# A minibinder on a cryptophyte glutaredoxin domain

The surface this binder covers belongs to a glutaredoxin domain-containing protein from Cryptophyceae. It is built from loops and stretches of helix, with a patch of two tyrosines and a proline alongside polar and charged side chains. Every statement about binding here comes from calculations on predicted structures, and none from measurement.

Target sequence: MILMVAVGLAVVQGKSAEDHMMDAIKQHKVQIFSKSYCPYCKNAKSVFEKMGVEYHADELDQMSNGAEIQAELAKLTGQRTVPNIFIDGKHLGGNDDCVRAKESGKLATLLKDAGVKFEL

Starting binder, 76 residues: SARELLEAHLEEFRADPRLLEFMTPENRRRVIAATRRLIERFKGEPEVAEQLREMRQIIAAAERLNREDAARRRRQ

A model of the two together, with the target as the first chain:
Amino acid sequence: MILMVAVGLAVVQGKSAEDHMMDAIKQHKVQIFSKSYCPYCKNAKSVFEKMGVEYHADELDQMSNGAEIQAELAKLTGQRTVPNIFIDGKHLGGNDDCVRAKESGKLATLLKDAGVKFEL
Amino acid sequence: SARELLEAHLEEFRADPRLLEFMTPENRRRVIAATRRLIERFKGEPEVAEQLREMRQIIAAAERLNREDAARRRRQ
Repeated sequence: MILMVAVGLAVVQGKSAEDHMMDAIKQHKVQIFSKSYCPYCKNAKSVFEKMGVEYHADELDQMSNGAEIQAELAKLTGQRTVPNIFIDGKHLGGNDDCVRAKESGKLATLLKDAGVKFEL
Repeated sequence: SARELLEAHLEEFRADPRLLEFMTPENRRRVIAATRRLIERFKGEPEVAEQLREMRQIIAAAERLNREDAARRRRQ
């Protein structure tokens, strides 16, 4: 038990903000970089929730390296703000991009192409 | 860089000047906490003095809005 705890801690130590960002984007079909206090983040999450779509969210305001992850996102995407949304490793954008994609039917197409089941 | 980290935080509030007004008191407390952590990390760095001043203004606005909400509830 003690050895397992030490090994677990050693495995997660040293992960850079860039590595965390890239792993989250790779590991989740729908990835949202978020802040827990942000109404736009809540709205974007609601779009996926109403479609029955699972997503992963990193709450950057609650992470010790959240600011660094946000800076890495800006370098990768040119978008500095949250929510910052990826589908199947591809940058969708922010809340406005998500809402427009939903309204136009593009979001359903992106989710279908990603192999993600959804409603509506 | 320090500037990049602080500018990312500030951009959200600059993009919507009414953002704090749309938040609950609980979410404003989260803004205050997050903003204070960044100020503490970079206080005394002259190259970001303007950003730190702007961040203090965000905290003051969030605190003012929470005090106004509390005062309204007491008048009920």

The binder's first helix lies against target K35, A67, E68, Q70, R80 and T81. The following loop covers target Y37, P39 and Y40, and the second helix passes target S36 and Y37 on its way to D61 and E68. Each step mutates the baseline, the best design so far, and is compared with it.

## Step 1: A8E

A8E, in the first helix, is disfavored by the calculation. The alanine rests against target Q70 and R80, and glutamate trades that packing for a salt bridge to R80. Nonpolar contact seems worth more here than a charge pair, and alanine stays.

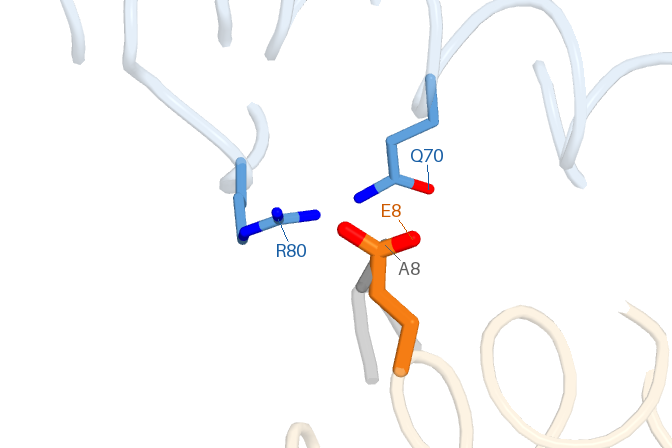
A8E beside target Q70 and R80, with the old side chain gray, the new one orange and target residues blue. In every panel, a dashed line is a polar contact in that particular model; the text counts only contacts that most of the models share.

## Step 2: E12S

E12S, a turn further along, is predicted to be very harmful. Binder E12 forms a salt bridge with target K35, hydrogen-bonds to Q70 and lies against T81. Serine, probably too short to reach these partners, holds no lasting contact, so we keep glutamate.

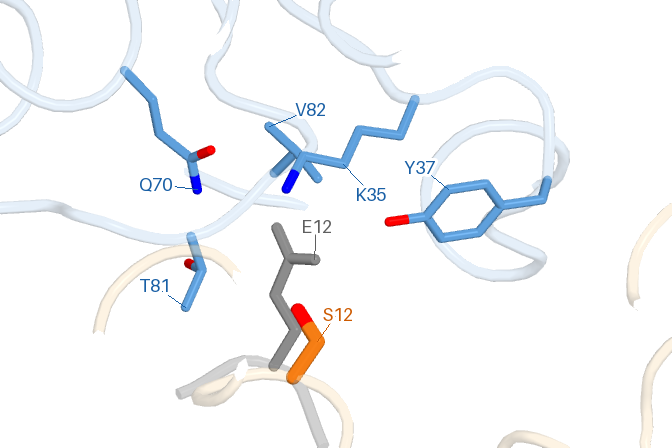
E12S with target K35, Q70 and T81.

## Step 3: H9V

The calculation strongly disfavors H9V, also in the first helix. The histidine only grazes target K35 and Y37, yet the variant cannot be placed reliably on the target and is dropped. Valine's low helix propensity may contribute, but the contacts do not explain so large a loss.

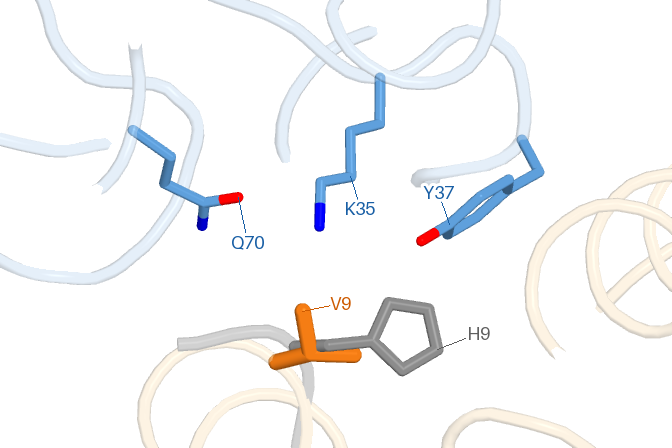
H9V laid onto the baseline pose, near target K35, Y37 and Q70.

## Step 4: R37K

R37K, in the second helix, is predicted to be harmless, leaving the ranking about the same. Binder R37 hydrogen-bonds to the backbone of target D61, whereas lysine finds no steady partner. That bond appears dispensable, though with nothing gained the baseline keeps arginine.

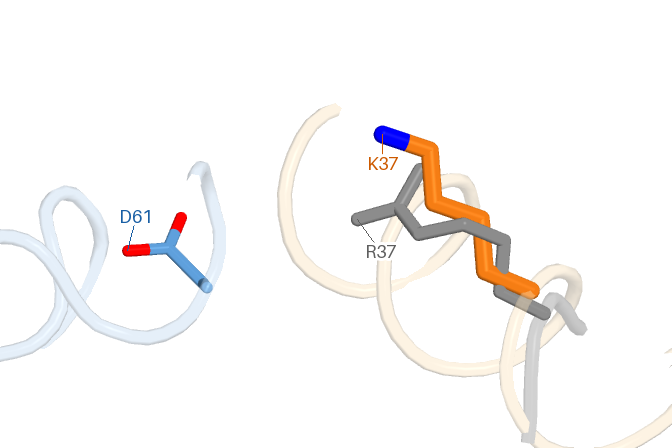
R37K beside target D61.

## Step 5: R41K

The same exchange one turn later, R41K, is predicted to be harmful. Both side chains form a salt bridge with target E68, so no lost contact accounts for the result. Arginine's broad guanidinium group may pair better with the carboxylate, and it is retained.

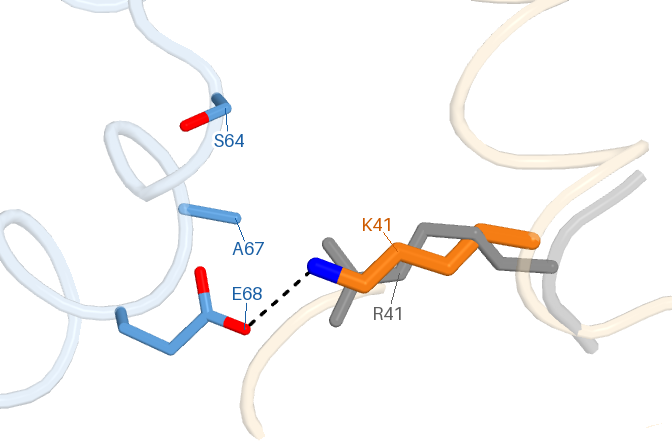
R41K with target S64, A67 and E68.

## Step 6: H9E

H9E is disfavored by the calculation. Glutamate turns the histidine's glancing contact into a salt bridge with target K35. That lysine already pairs with binder E12, so a second acid may crowd like charges together. Histidine remains.

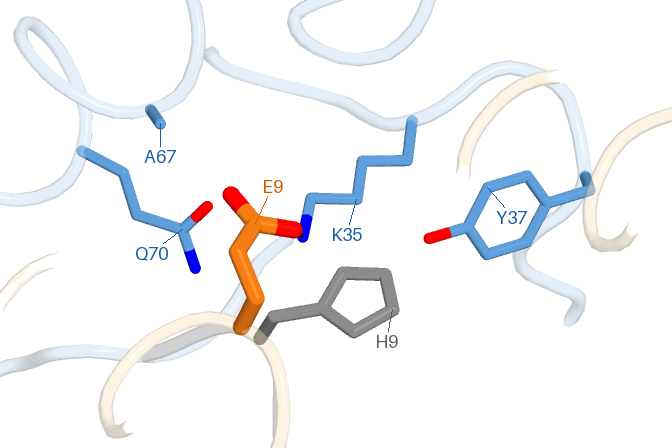
H9E near target K35, Y37, A67 and Q70.

## Step 7: E12Y

E12Y is predicted to do substantial harm and is set aside. The variant has no dependable binding pose from which to read new contacts. A bulky, neutral ring presumably cannot replace the carboxylate between target K35 and Q70.

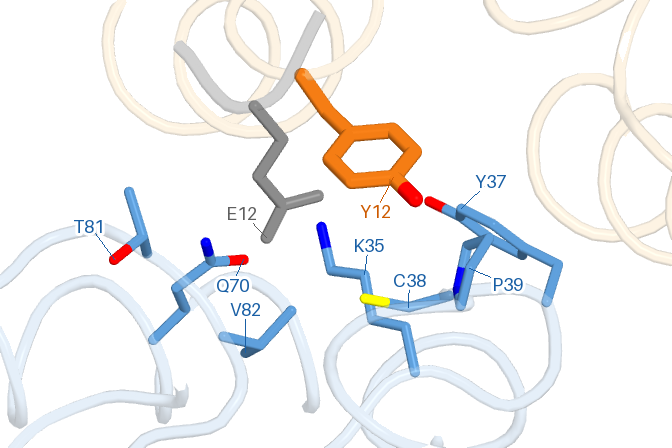
E12Y among target K35, Y37, Q70, T81 and V82.

## Step 8: F13M/R30M

F13M/R30M, one mutation in each of the first two helices, is heavily disfavored by the calculation. Binder M13 settles against target Y37, which the phenylalanine only brushed. Binder M30 still lies against target S36 and Y37 but lacks arginine's hydrogen bond to S36. That loss could matter, although the two mutations cannot be judged separately. Neither is kept.

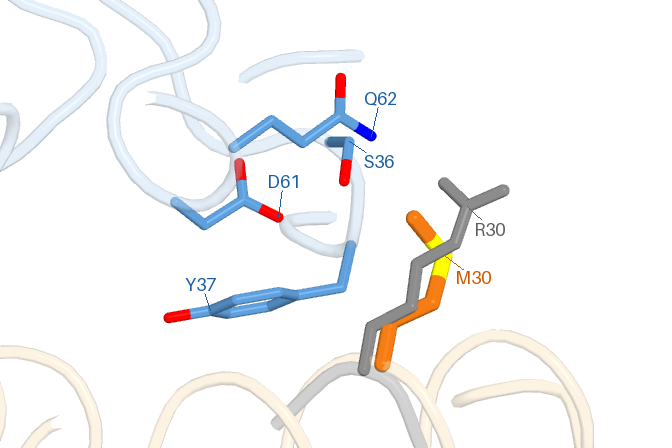
R30M with target S36, Y37, D61 and Q62.

## Step 9: E7Y

In the first helix, E7Y is predicted to be very harmful. Binder E7 makes only marginal contact with target R80, but with tyrosine the binder's placement becomes uncertain. The contacts offer little explanation; longer-range attraction to R80 is one possibility. Glutamate stays.

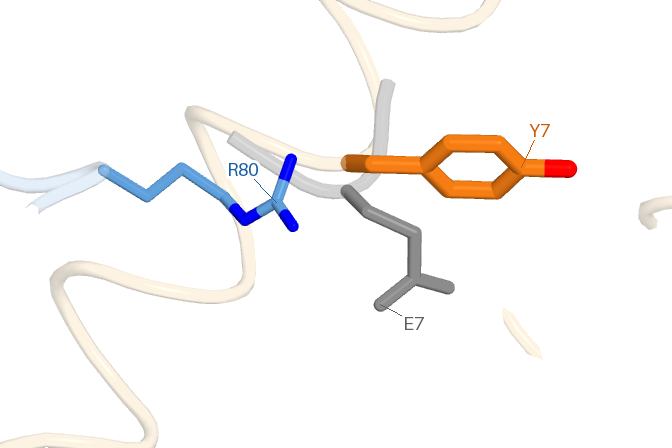
E7Y beside target R80.

## Step 10: M23K

The loop mutation M23K is strongly disfavored by the calculation. Methionine covers the rings of target Y37 and P39, and the lysine variant yields no convincing complex. Burying a charge against those rings is probably costly, and we keep methionine.

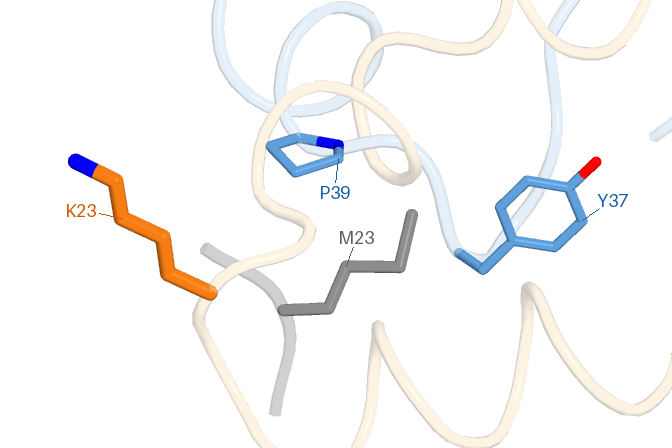
M23K laid onto the baseline pose, with target Y37 and P39.

## Step 11: E12F

E12F is predicted to be severely harmful and is discarded. As with tyrosine, no reliable pose emerges. Phenylalanine can supply neither the salt bridge to target K35 nor the hydrogen bond to Q70, and its ring may also be too large for the site.

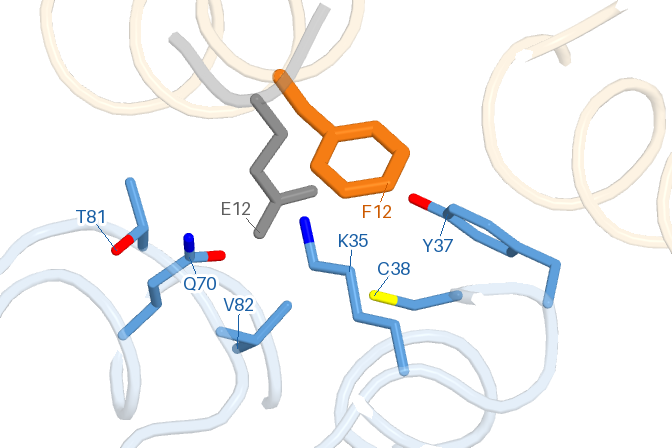
E12F among target K35, Y37, Q70, T81 and V82.

## Step 12: D16M

The calculation sharply disfavors D16M, in the loop. The aspartate hydrogen-bonds to target Y40, while the methionine variant has no well-defined placement. Aspartates often shape turns, so both that bond and the loop's geometry may suffer. The baseline is unchanged.

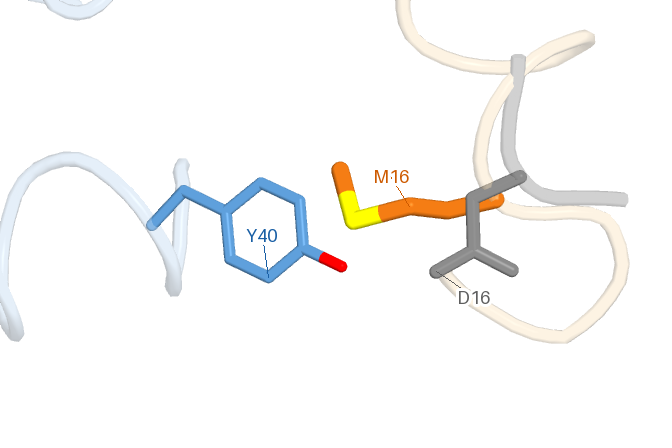
D16M beside target Y40.

## Step 13: V31A

V31A, in the second helix, is strongly favored by the calculation and becomes the baseline. Valine and alanine both touch target Y37, so the contact alone does not explain the gain. The smaller side chain may let the helix sit more comfortably against the ring, and alanine is also the better helix former.

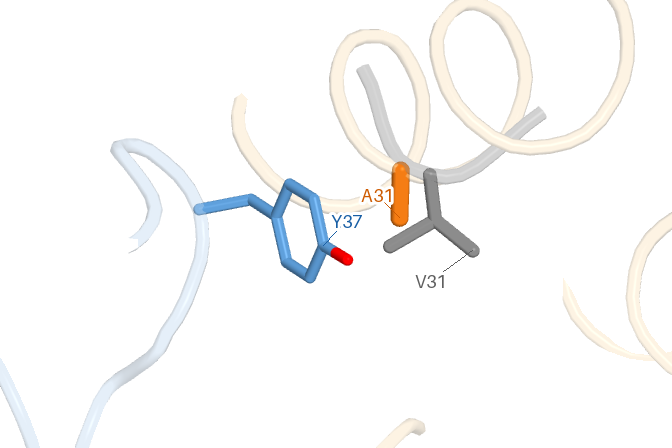
V31A beside target Y37.

## Step 14: E12I

On the V31A baseline, E12I is predicted to be harmful. Binder E12 now hydrogen-bonds to the backbone of target V82 as well as engaging K35, Q70 and T81. Isoleucine offers only packing against V82, apparently a poor substitute for that polar network, and is not carried forward.

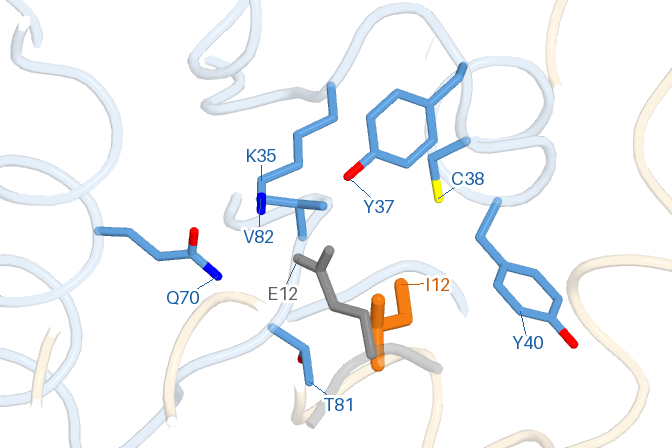
E12I among target K35, Q70, T81 and V82.

## Step 15: F22K/N27E

F22K/N27E is predicted to be helpful, and both mutations join the baseline. In the loop, binder F22 hardly reached target P39 and Y40, whereas lysine lies along the proline and hydrogen-bonds to the tyrosine. In the second helix, binder E27 preserves the asparagine's contact with target Y37 and adds a salt bridge to K42. Binder R30 also gains packing against target S36 and a hydrogen bond to its backbone. The added polar contacts plausibly help, but neither mutation can be credited alone.

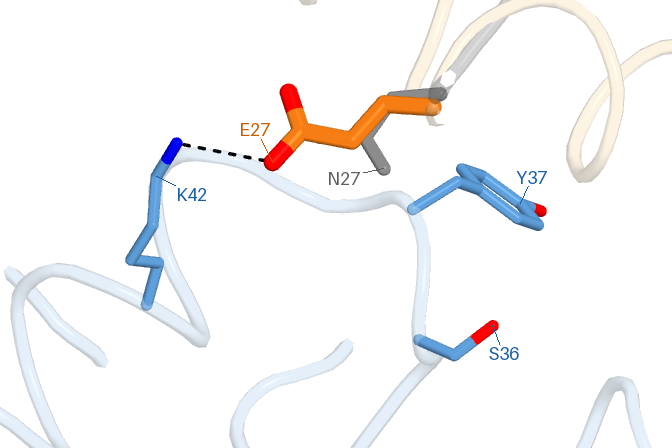
N27E with target S36, Y37 and K42.

## Step 16: E12R

E12R is strongly disfavored by the calculation, so glutamate stays. The variant cannot be positioned with confidence. Arginine removes the carboxylate that serves target K35, Q70 and the V82 backbone, and its positive charge would probably repel K35.

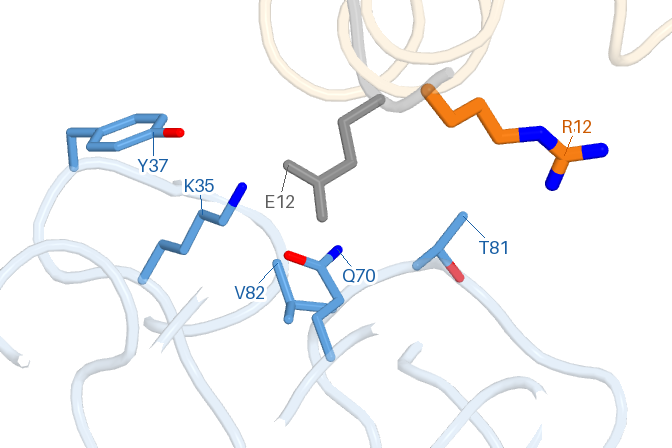
E12R among target K35, Y37, Q70, T81 and V82.

## Step 17: A8L

The calculation favors A8L, and it is carried forward. In this baseline the alanine only skims target Q70 and R80, while leucine nestles against both and reaches A71. Binder E12 shifts its packing from target K35 to V82 but keeps its salt bridge. Together with A8E, this suggests that extra size suits the position when it is nonpolar.

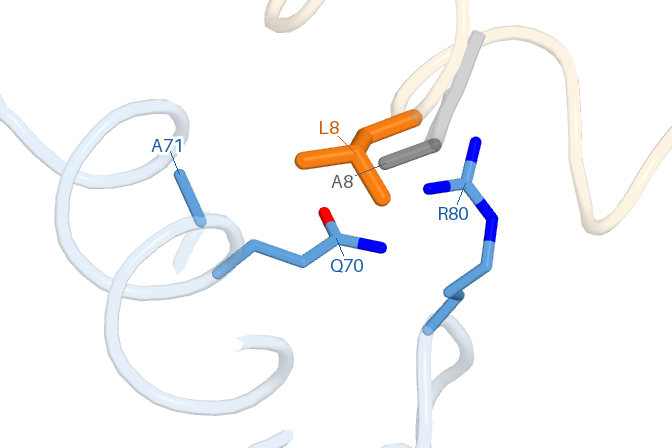
A8L with target Q70, A71 and R80.

## A8L/F22K/N27E/V31A

The best design overall carries A8L/F22K/N27E/V31A. Its interface is confidently modelled, and its predicted binding is far better than that of the start.

Final sequence: SARELLELHLEEFRADPRLLEKMTPEERRRAIAATRRLIERFKGEPEVAEQLREMRQIIAAAERLNREDAARRRRQ

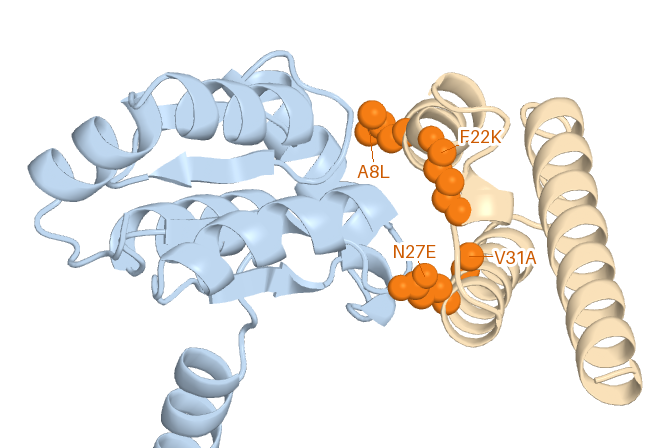
The final complex, with the target pale blue, the binder pale orange and the A8L/F22K/N27E/V31A side chains as orange spheres.

## What this target wants from a binder

The predictions favor a first helix anchored by glutamate at binder position 12, facing target K35, Q70, T81 and V82. Small, branched, aromatic and positive replacements all fare worse. Binder position 8 prefers leucine against target Q70, A71 and R80. Acids at binder positions 8 and 9 are best avoided despite the salt bridges they make, and binder E7 and H9 are worth keeping despite their slight contacts.

Over target Y37, P39 and Y40, the calculations prefer nonpolar methionine to lysine at binder position 23, hydrogen-bonding aspartate to methionine at 16, and small alanine to valine at 31. Binder K22 and E27 are favored as a pair, reaching target Y40 and K42, and binder F13 and R30 together are preferred to two methionines. Further along the second helix, arginine is favored at binder position 41 opposite target E68, while binder position 37 accepts either arginine or lysine.